# Side-chain changes in a nanobody directed at an archaeal MIP18 family-like protein

The target is a MIP18 family-like domain-containing protein from Archaea.

Target sequence: MPTEKEVIAALKQIIDPHSNISVYEMGLISELKVSKSSVSLTFRPTSQFCPLGVQLAHNIQRRLKQLKGTEKADVKVIGHVHEQMINKSLSEV

Starting nanobody, numbered sequentially rather than by an antibody scheme: EVQLVESGGGLVQAGGSLRLFCAASGFTFRYASDSWLRQAPGKRREWVALINGDGTTAYADSVKDRFTISRDNAKNTVSLQMNSLKPEDTAIYFCARFVIYIGGELVTARTYWGQGTQVTVSS

All structures and binding outcomes described here are computed, and none has been measured.

1. The change Y31F removes the hydroxyl from the binder's Tyr31, a CDR1 residue that lies against target Met85, Lys88, Ser89 and Glu92 and hydrogen-bonds to Glu92. Modelled in complex with the target, the variant seems to bind no differently, and the starting design remains the running best. Phe31 rests on the same residues without the hydrogen bond, which suggests that the hydroxyl adds little.

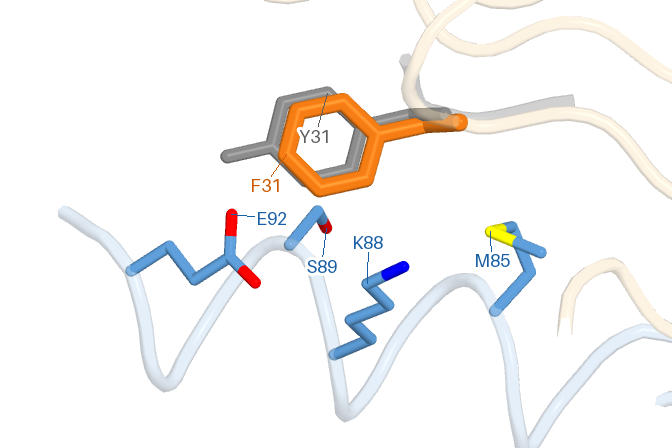
Y31F beside target Met85, Lys88, Ser89 and Glu92, with the old side chain gray, the new one orange and target residues blue. The close-ups each come from a single predicted structure, whose polar contacts are dashed; the text follows the consensus of the predictions, so the two can differ.

2. R30M+I100V alters Arg30 in CDR1, which forms a salt bridge with target Glu92, and Ile100 in CDR3, which sits against target Val54, Met85 and Ile86. There is reason to expect weaker binding, and the pair is set aside. The variant cannot be placed reliably on the target. Loss of the charge, the smaller hydrophobic side chain, or both could be responsible.

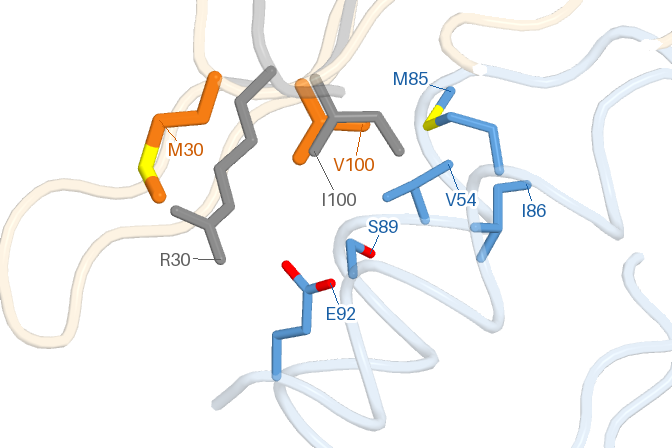
R30M+I100V with target Val54, Met85, Ile86, Ser89 and Glu92.

3. S33Q lengthens Ser33 in CDR1, whose partner in a hydrogen bond is target His82. The variant shows reduced predicted binding and is not retained. Its position on the target is too uncertain for contacts to be assigned, but glutamine may be too long for the space that serine occupies.

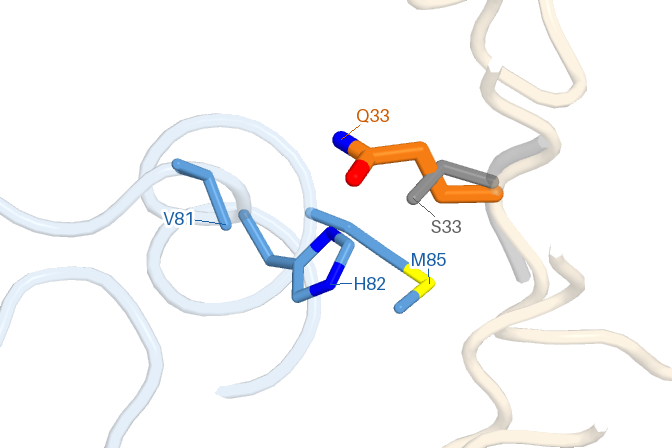
S33Q with target Val81, His82 and Met85.

4. Y31E+G53V replaces the binder ring that covers target Met85, Lys88, Ser89 and Glu92, along with Gly53 in CDR2, which only grazes Met85. The pair should, by prediction, make no difference to binding, so the running best stands. Glu31 forms a salt bridge with target Lys88, and Val53 brushes Gln84 and Met85. Binder Ser33 and Ile100 gain packing against target His82 and Ser89 respectively, while Arg30 loses its salt bridge, Thr56 its hydrogen bond to Gln84, and Glu105 its packing against Arg62. Gains and losses may cancel.

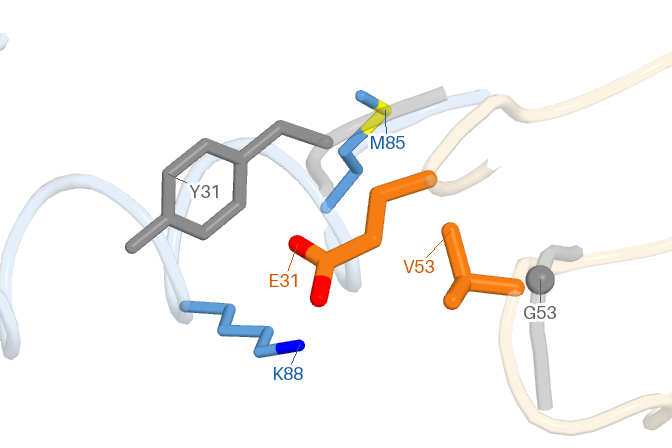
Y31E+G53V with target Met85 and Lys88, the previous binder superimposed on the new pose.

5. S35Y puts an aromatic ring at Ser35 in CDR1, which has no consistent contact with the target. The change is expected to leave binding as it is and is not carried forward. Tyr35 does reach target His82, but the added contact apparently brings no net benefit.

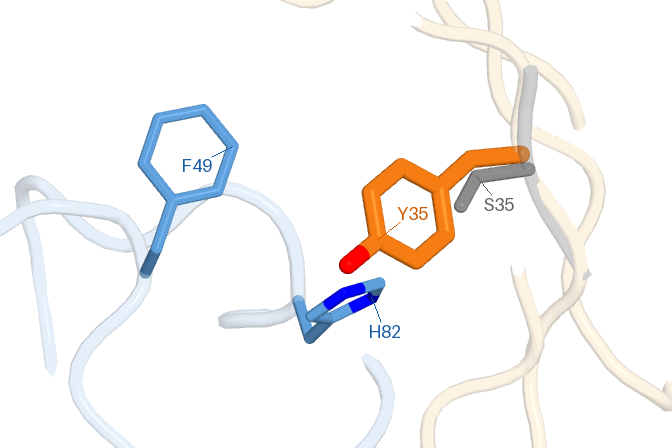
S35Y with target Phe49 and His82.

6. A32Y enlarges Ala32, a CDR1 residue in marginal contact with target Met85. Under this change, predicted affinity goes up, and the variant becomes the running best. Tyr32 is just as marginal against Met85, so the contacts do not explain the gain. An effect on the shape of the loop is one possibility.

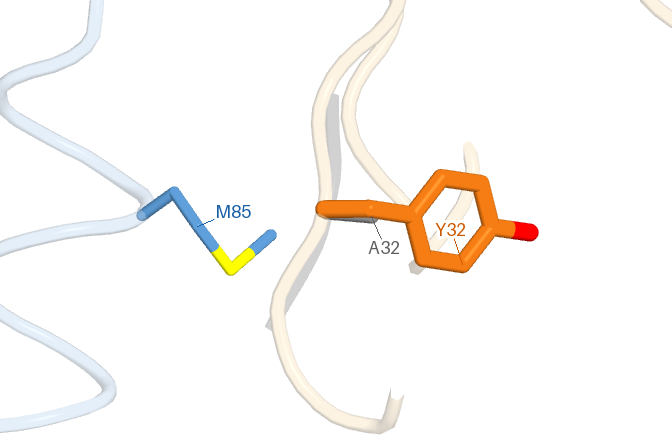
A32Y with target Met85.

7. T111Y replaces Thr111 in CDR3, which only just reaches target Phe49. In the modelled complex the variant is seemingly a stronger binder, and the change is kept alongside A32Y. Tyr111 lies against target Phe49, Pro51 and His82, and hydrogen-bonds to the Phe49 backbone and to His82. Tyrosine probably suits this site because it offers a flat face to the surrounding rings and a hydroxyl to nearby polar groups.

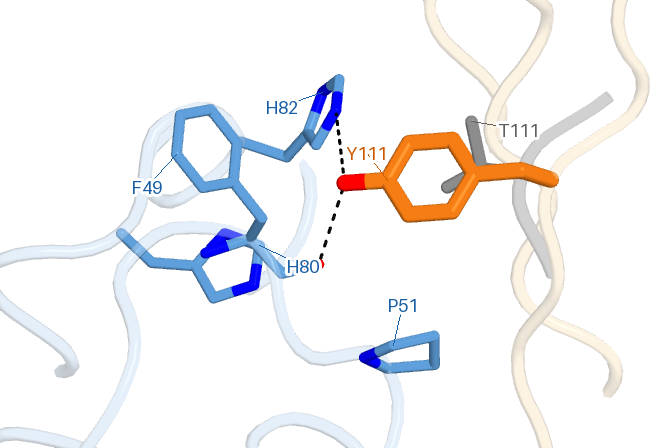
T111Y with target Phe49, Pro51, His80 and His82.

8. Y111R exchanges that tyrosine, and its contacts with target Phe49, Pro51 and His82, for a flexible, positively charged side chain. There is reason to expect that this weakens binding, so Tyr111 stays. Arg111 keeps a hydrogen bond to His82 but loses the packing and the bond to the Phe49 backbone. A polar link to His82 alone seems a poor substitute.

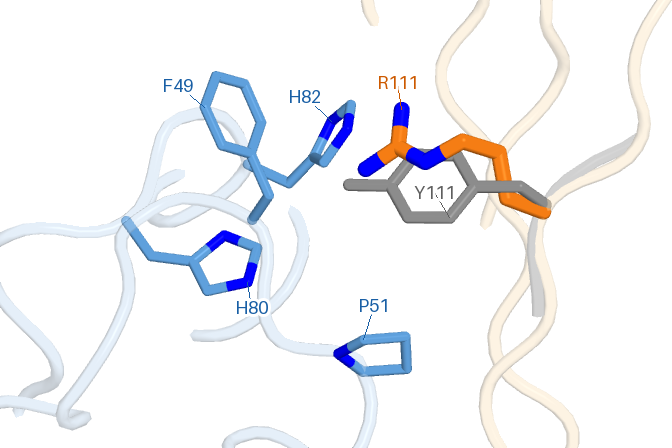
Y111R with target Phe49, Pro51, His80 and His82.

9. G53D+A58K introduces charges at Gly53 and Ala58 in CDR2, neither of which touches the target consistently in the running best. Adding the pair is predicted to make binding tighter, and both changes are carried forward. Asp53 forms a salt bridge with target Lys88, and Lys58 hydrogen-bonds to the backbone of target Val81. Binder Leu50 also gains contact with His82, while Asn52 rests against Gln84 and hydrogen-bonds to it. The new polar links may seat CDR2 more firmly, although the gain cannot be assigned to either change alone.

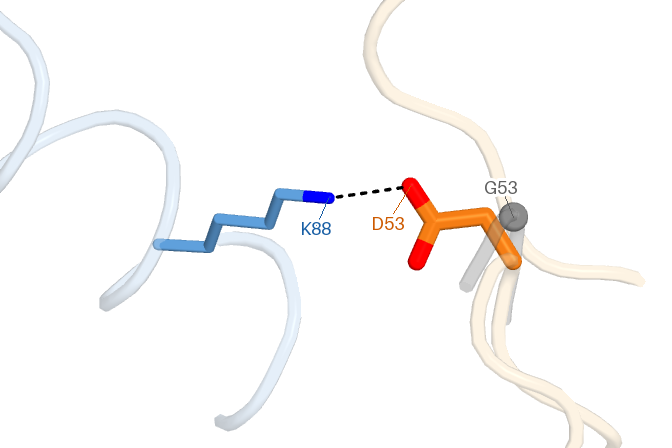
The G53D change with target Lys88.

10. K58I puts a branched hydrophobic residue in place of binder Lys58, which bonds to the backbone of target Val81. It is expected to weaken binding greatly, and lysine is retained. The nanobody adopts a different pose, with Ile58 against the target's His58 and Ser89. An isoleucine side chain cannot donate a hydrogen bond, and the rearrangement suggests that it also favors a competing, poorer fit.

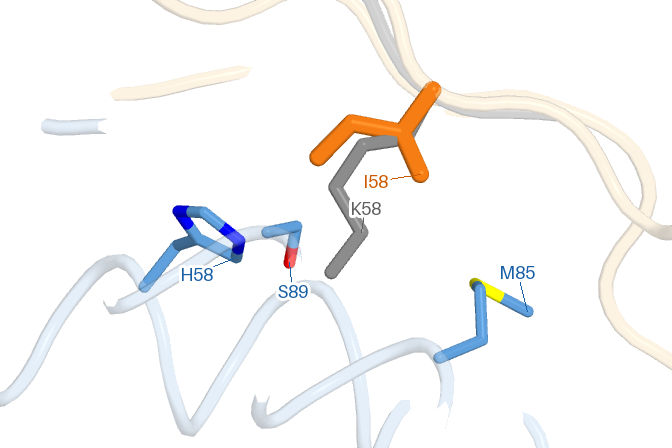
K58I with target His58, Met85 and Ser89, the previous binder superimposed on the new pose.

11. R30H+I102F changes binder Arg30, the salt-bridge partner of target Glu92, and Ile102 in CDR3, which skims target His58, Ser89 and Val93. Computed affinity goes down, and neither change is kept. His30 makes no lasting contact, Phe102 leans on Ser89, and binder Phe98 loses its packing against target Met85. The missing salt bridge is a plausible cause, though the bulkier Phe102 may contribute.

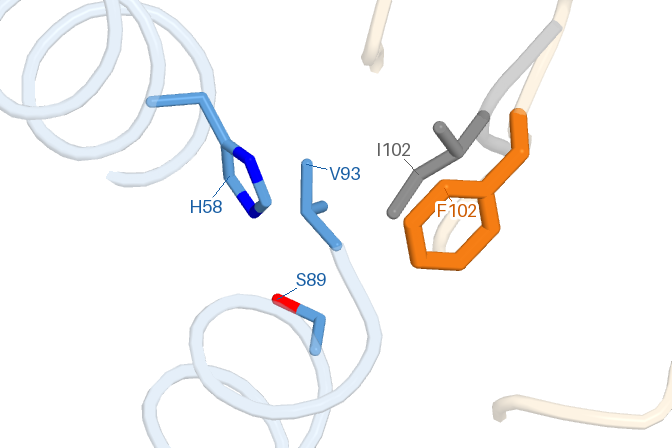
The I102F change with target His58, Ser89 and Val93.

12. N52L substitutes a nonpolar side chain of similar size for Asn52 in CDR2, which lies against target Gln84 and hydrogen-bonds to it. As modelled, the variant appears a far weaker binder, and the running best is unchanged. The pose shifts, bringing Leu52 onto target Val81. Binder Tyr32 gains contact with Met85, but Tyr31 loses its packing against Met85, Lys88 and Ser89. A polar residue at position 52 may help to hold the loops in register.

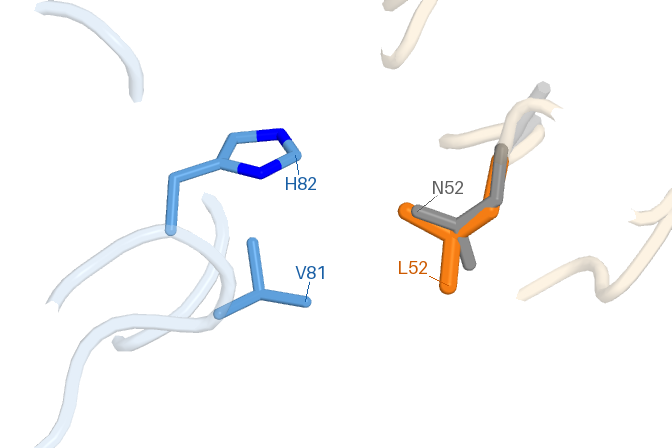
N52L with target Val81 and His82, the previous binder superimposed on the new pose.

13. R30Y replaces only binder Arg30, whose charge pairs with target Glu92. There is reason to expect weaker binding, and the change is dropped. Tyr30 finds no stable partner on the target. This points to a useful role for the salt bridge, consistent with the paired variants that placed methionine or histidine here.

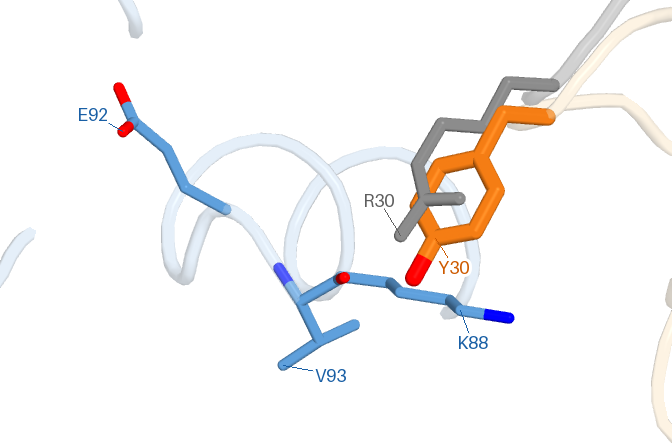
R30Y with target Lys88, Glu92 and Val93.

14. Y31K+Y32M replaces adjacent CDR1 rings: Tyr31, which spans target Met85, Lys88, Ser89 and Glu92, and Tyr32, which lightly touches Met85. The variant shows sharply reduced predicted binding and is set aside. Lys31 forms a salt bridge with Glu92 while binder Arg30 loses its own; the ring's packing disappears, and Met32 stays at the margin of Met85. Competition for Glu92, lost packing and removal of the favorable Tyr32 could each contribute.

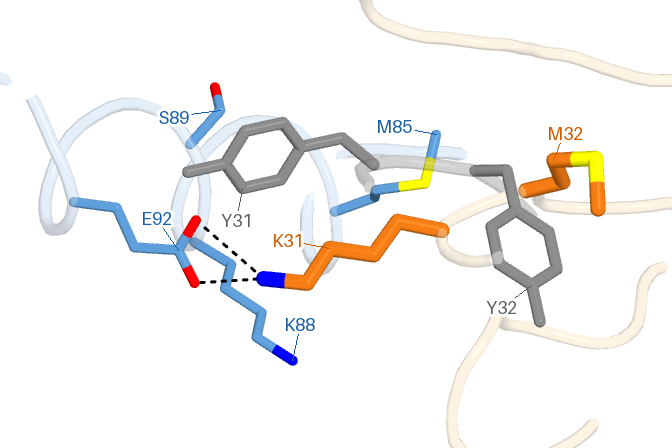
Y31K+Y32M with target Met85, Lys88, Ser89 and Glu92.

15. Y111W enlarges the ring of binder Tyr111, which sits among target Phe49, Pro51 and His82 and bonds to the Phe49 backbone. By prediction, the change should make binding weaker, so tyrosine remains. Trp111 reproduces these contacts, but binder Ser33 loses its hydrogen bond to His82. The larger ring may disturb the fit around that histidine.

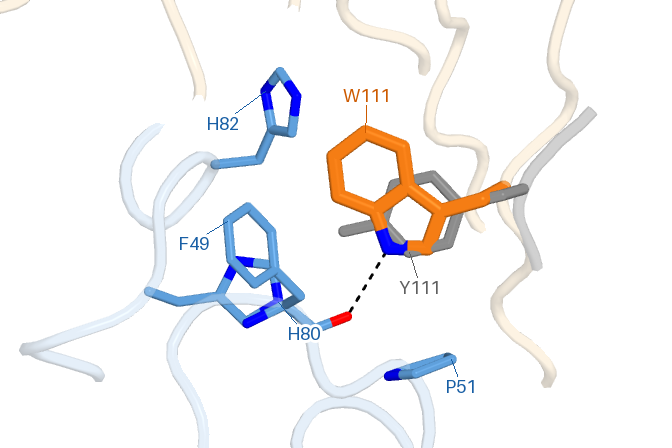
Y111W with target Phe49, Pro51, His80 and His82.

16. D53Y places a neutral aromatic residue at binder Asp53, which forms a salt bridge with target Lys88. It is expected to weaken binding by a large margin and is not adopted. Tyr53 merely grazes Lys88 and Glu92. Elsewhere in CDR2, Leu50 loses its packing against target His82, Asn52 its packing against Gln84, and Asp54 its hydrogen bond to Gln84. Lost charge and added bulk together probably unsettle the loop.

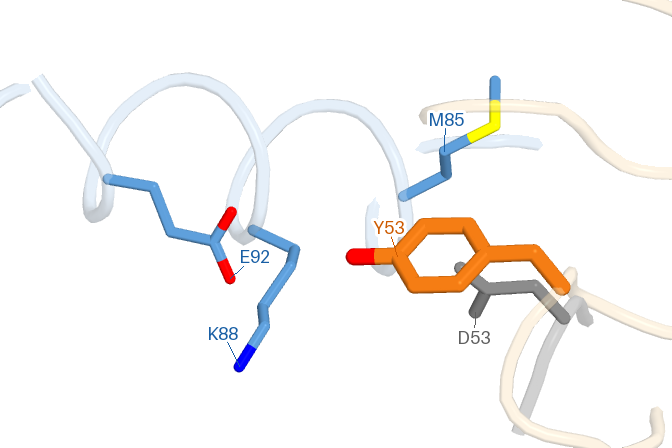
D53Y with target Met85, Lys88 and Glu92.

17. E105T shortens and neutralizes Glu105, a CDR3 residue resting against target Arg62. Predicted affinity holds steady, and the running best keeps its glutamate. Thr105 lies against Arg62 as well, suggesting that this contact does not depend on a negative charge.

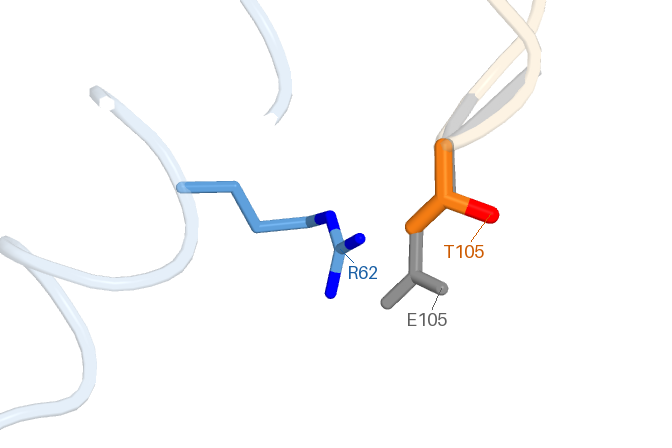
E105T with target Arg62.

18. S33A+N52D alters binder Ser33 and Asn52, which hydrogen-bond to target His82 and Gln84 respectively. Modelled with the target, the variant is seemingly no different as a binder, and it is not carried forward. Ala33 and binder Asp53 settle against target Met85, while Asp52 only skirts Gln84 and Met85. The original hydrogen bonds disappear, as do those from binder Asp54 and Thr56 to Gln84 and the packing of Leu50 against His82. New contact with Met85 may offset these losses.

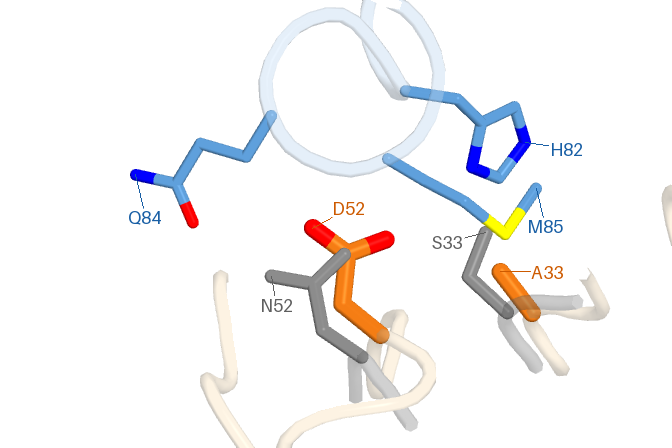
S33A+N52D with target His82, Gln84 and Met85.

The best design overall is variant 9, which carries A32Y+G53D+A58K+T111Y. It is predicted to bind far better than the starting design, and its interface is modelled with moderate confidence.

Final sequence: EVQLVESGGGLVQAGGSLRLFCAASGFTFRYYSDSWLRQAPGKRREWVALINDDGTTKYADSVKDRFTISRDNAKNTVSLQMNSLKPEDTAIYFCARFVIYIGGELVTARYYWGQGTQVTVSS

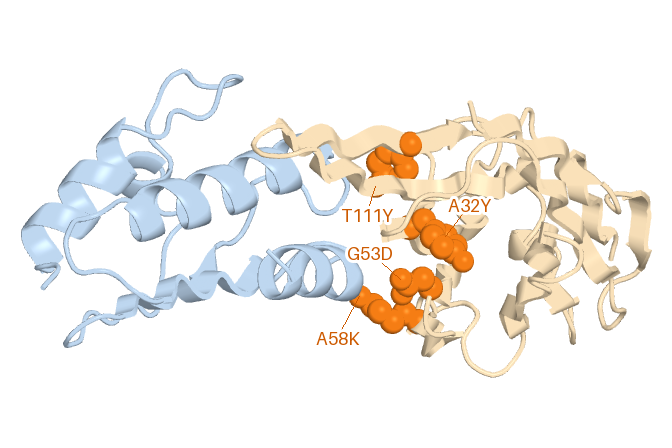
The final complex, with the target pale blue, the binder pale orange and the side chains that differ from the start as orange spheres.

The predictions favor a binder that combines a hydrophobic center with well-placed polar partners. In the final model, binder Trp47, Leu50, Phe98, Ile100 and Ala109 cover a surface that includes target Phe49, Pro51, Val54, Val81, His82, Met85 and Ile86, although none of these binder positions is varied alone. Beside them, position 111 does better with tyrosine than with threonine, arginine or tryptophan. Tyrosine or phenylalanine at 31 can cover the target helix from Met85 to Glu92, and tyrosine is favored at 32 for reasons the contacts leave open.

Around this center, the predictions favor binder Arg30 opposite target Glu92, Asp53 opposite Lys88, and Lys58 reaching the Val81 backbone. Position 52 appears to need a small polar side chain near target Gln84, and position 33 a small one near His82, while the changes tried at 35 and 105 make little difference. The predictions argue against removing the charges at 30, 53 and 58, placing branched hydrophobic residues at 52 or 58, lengthening the side chain at 33, and giving up the rings at 31 and 32 together.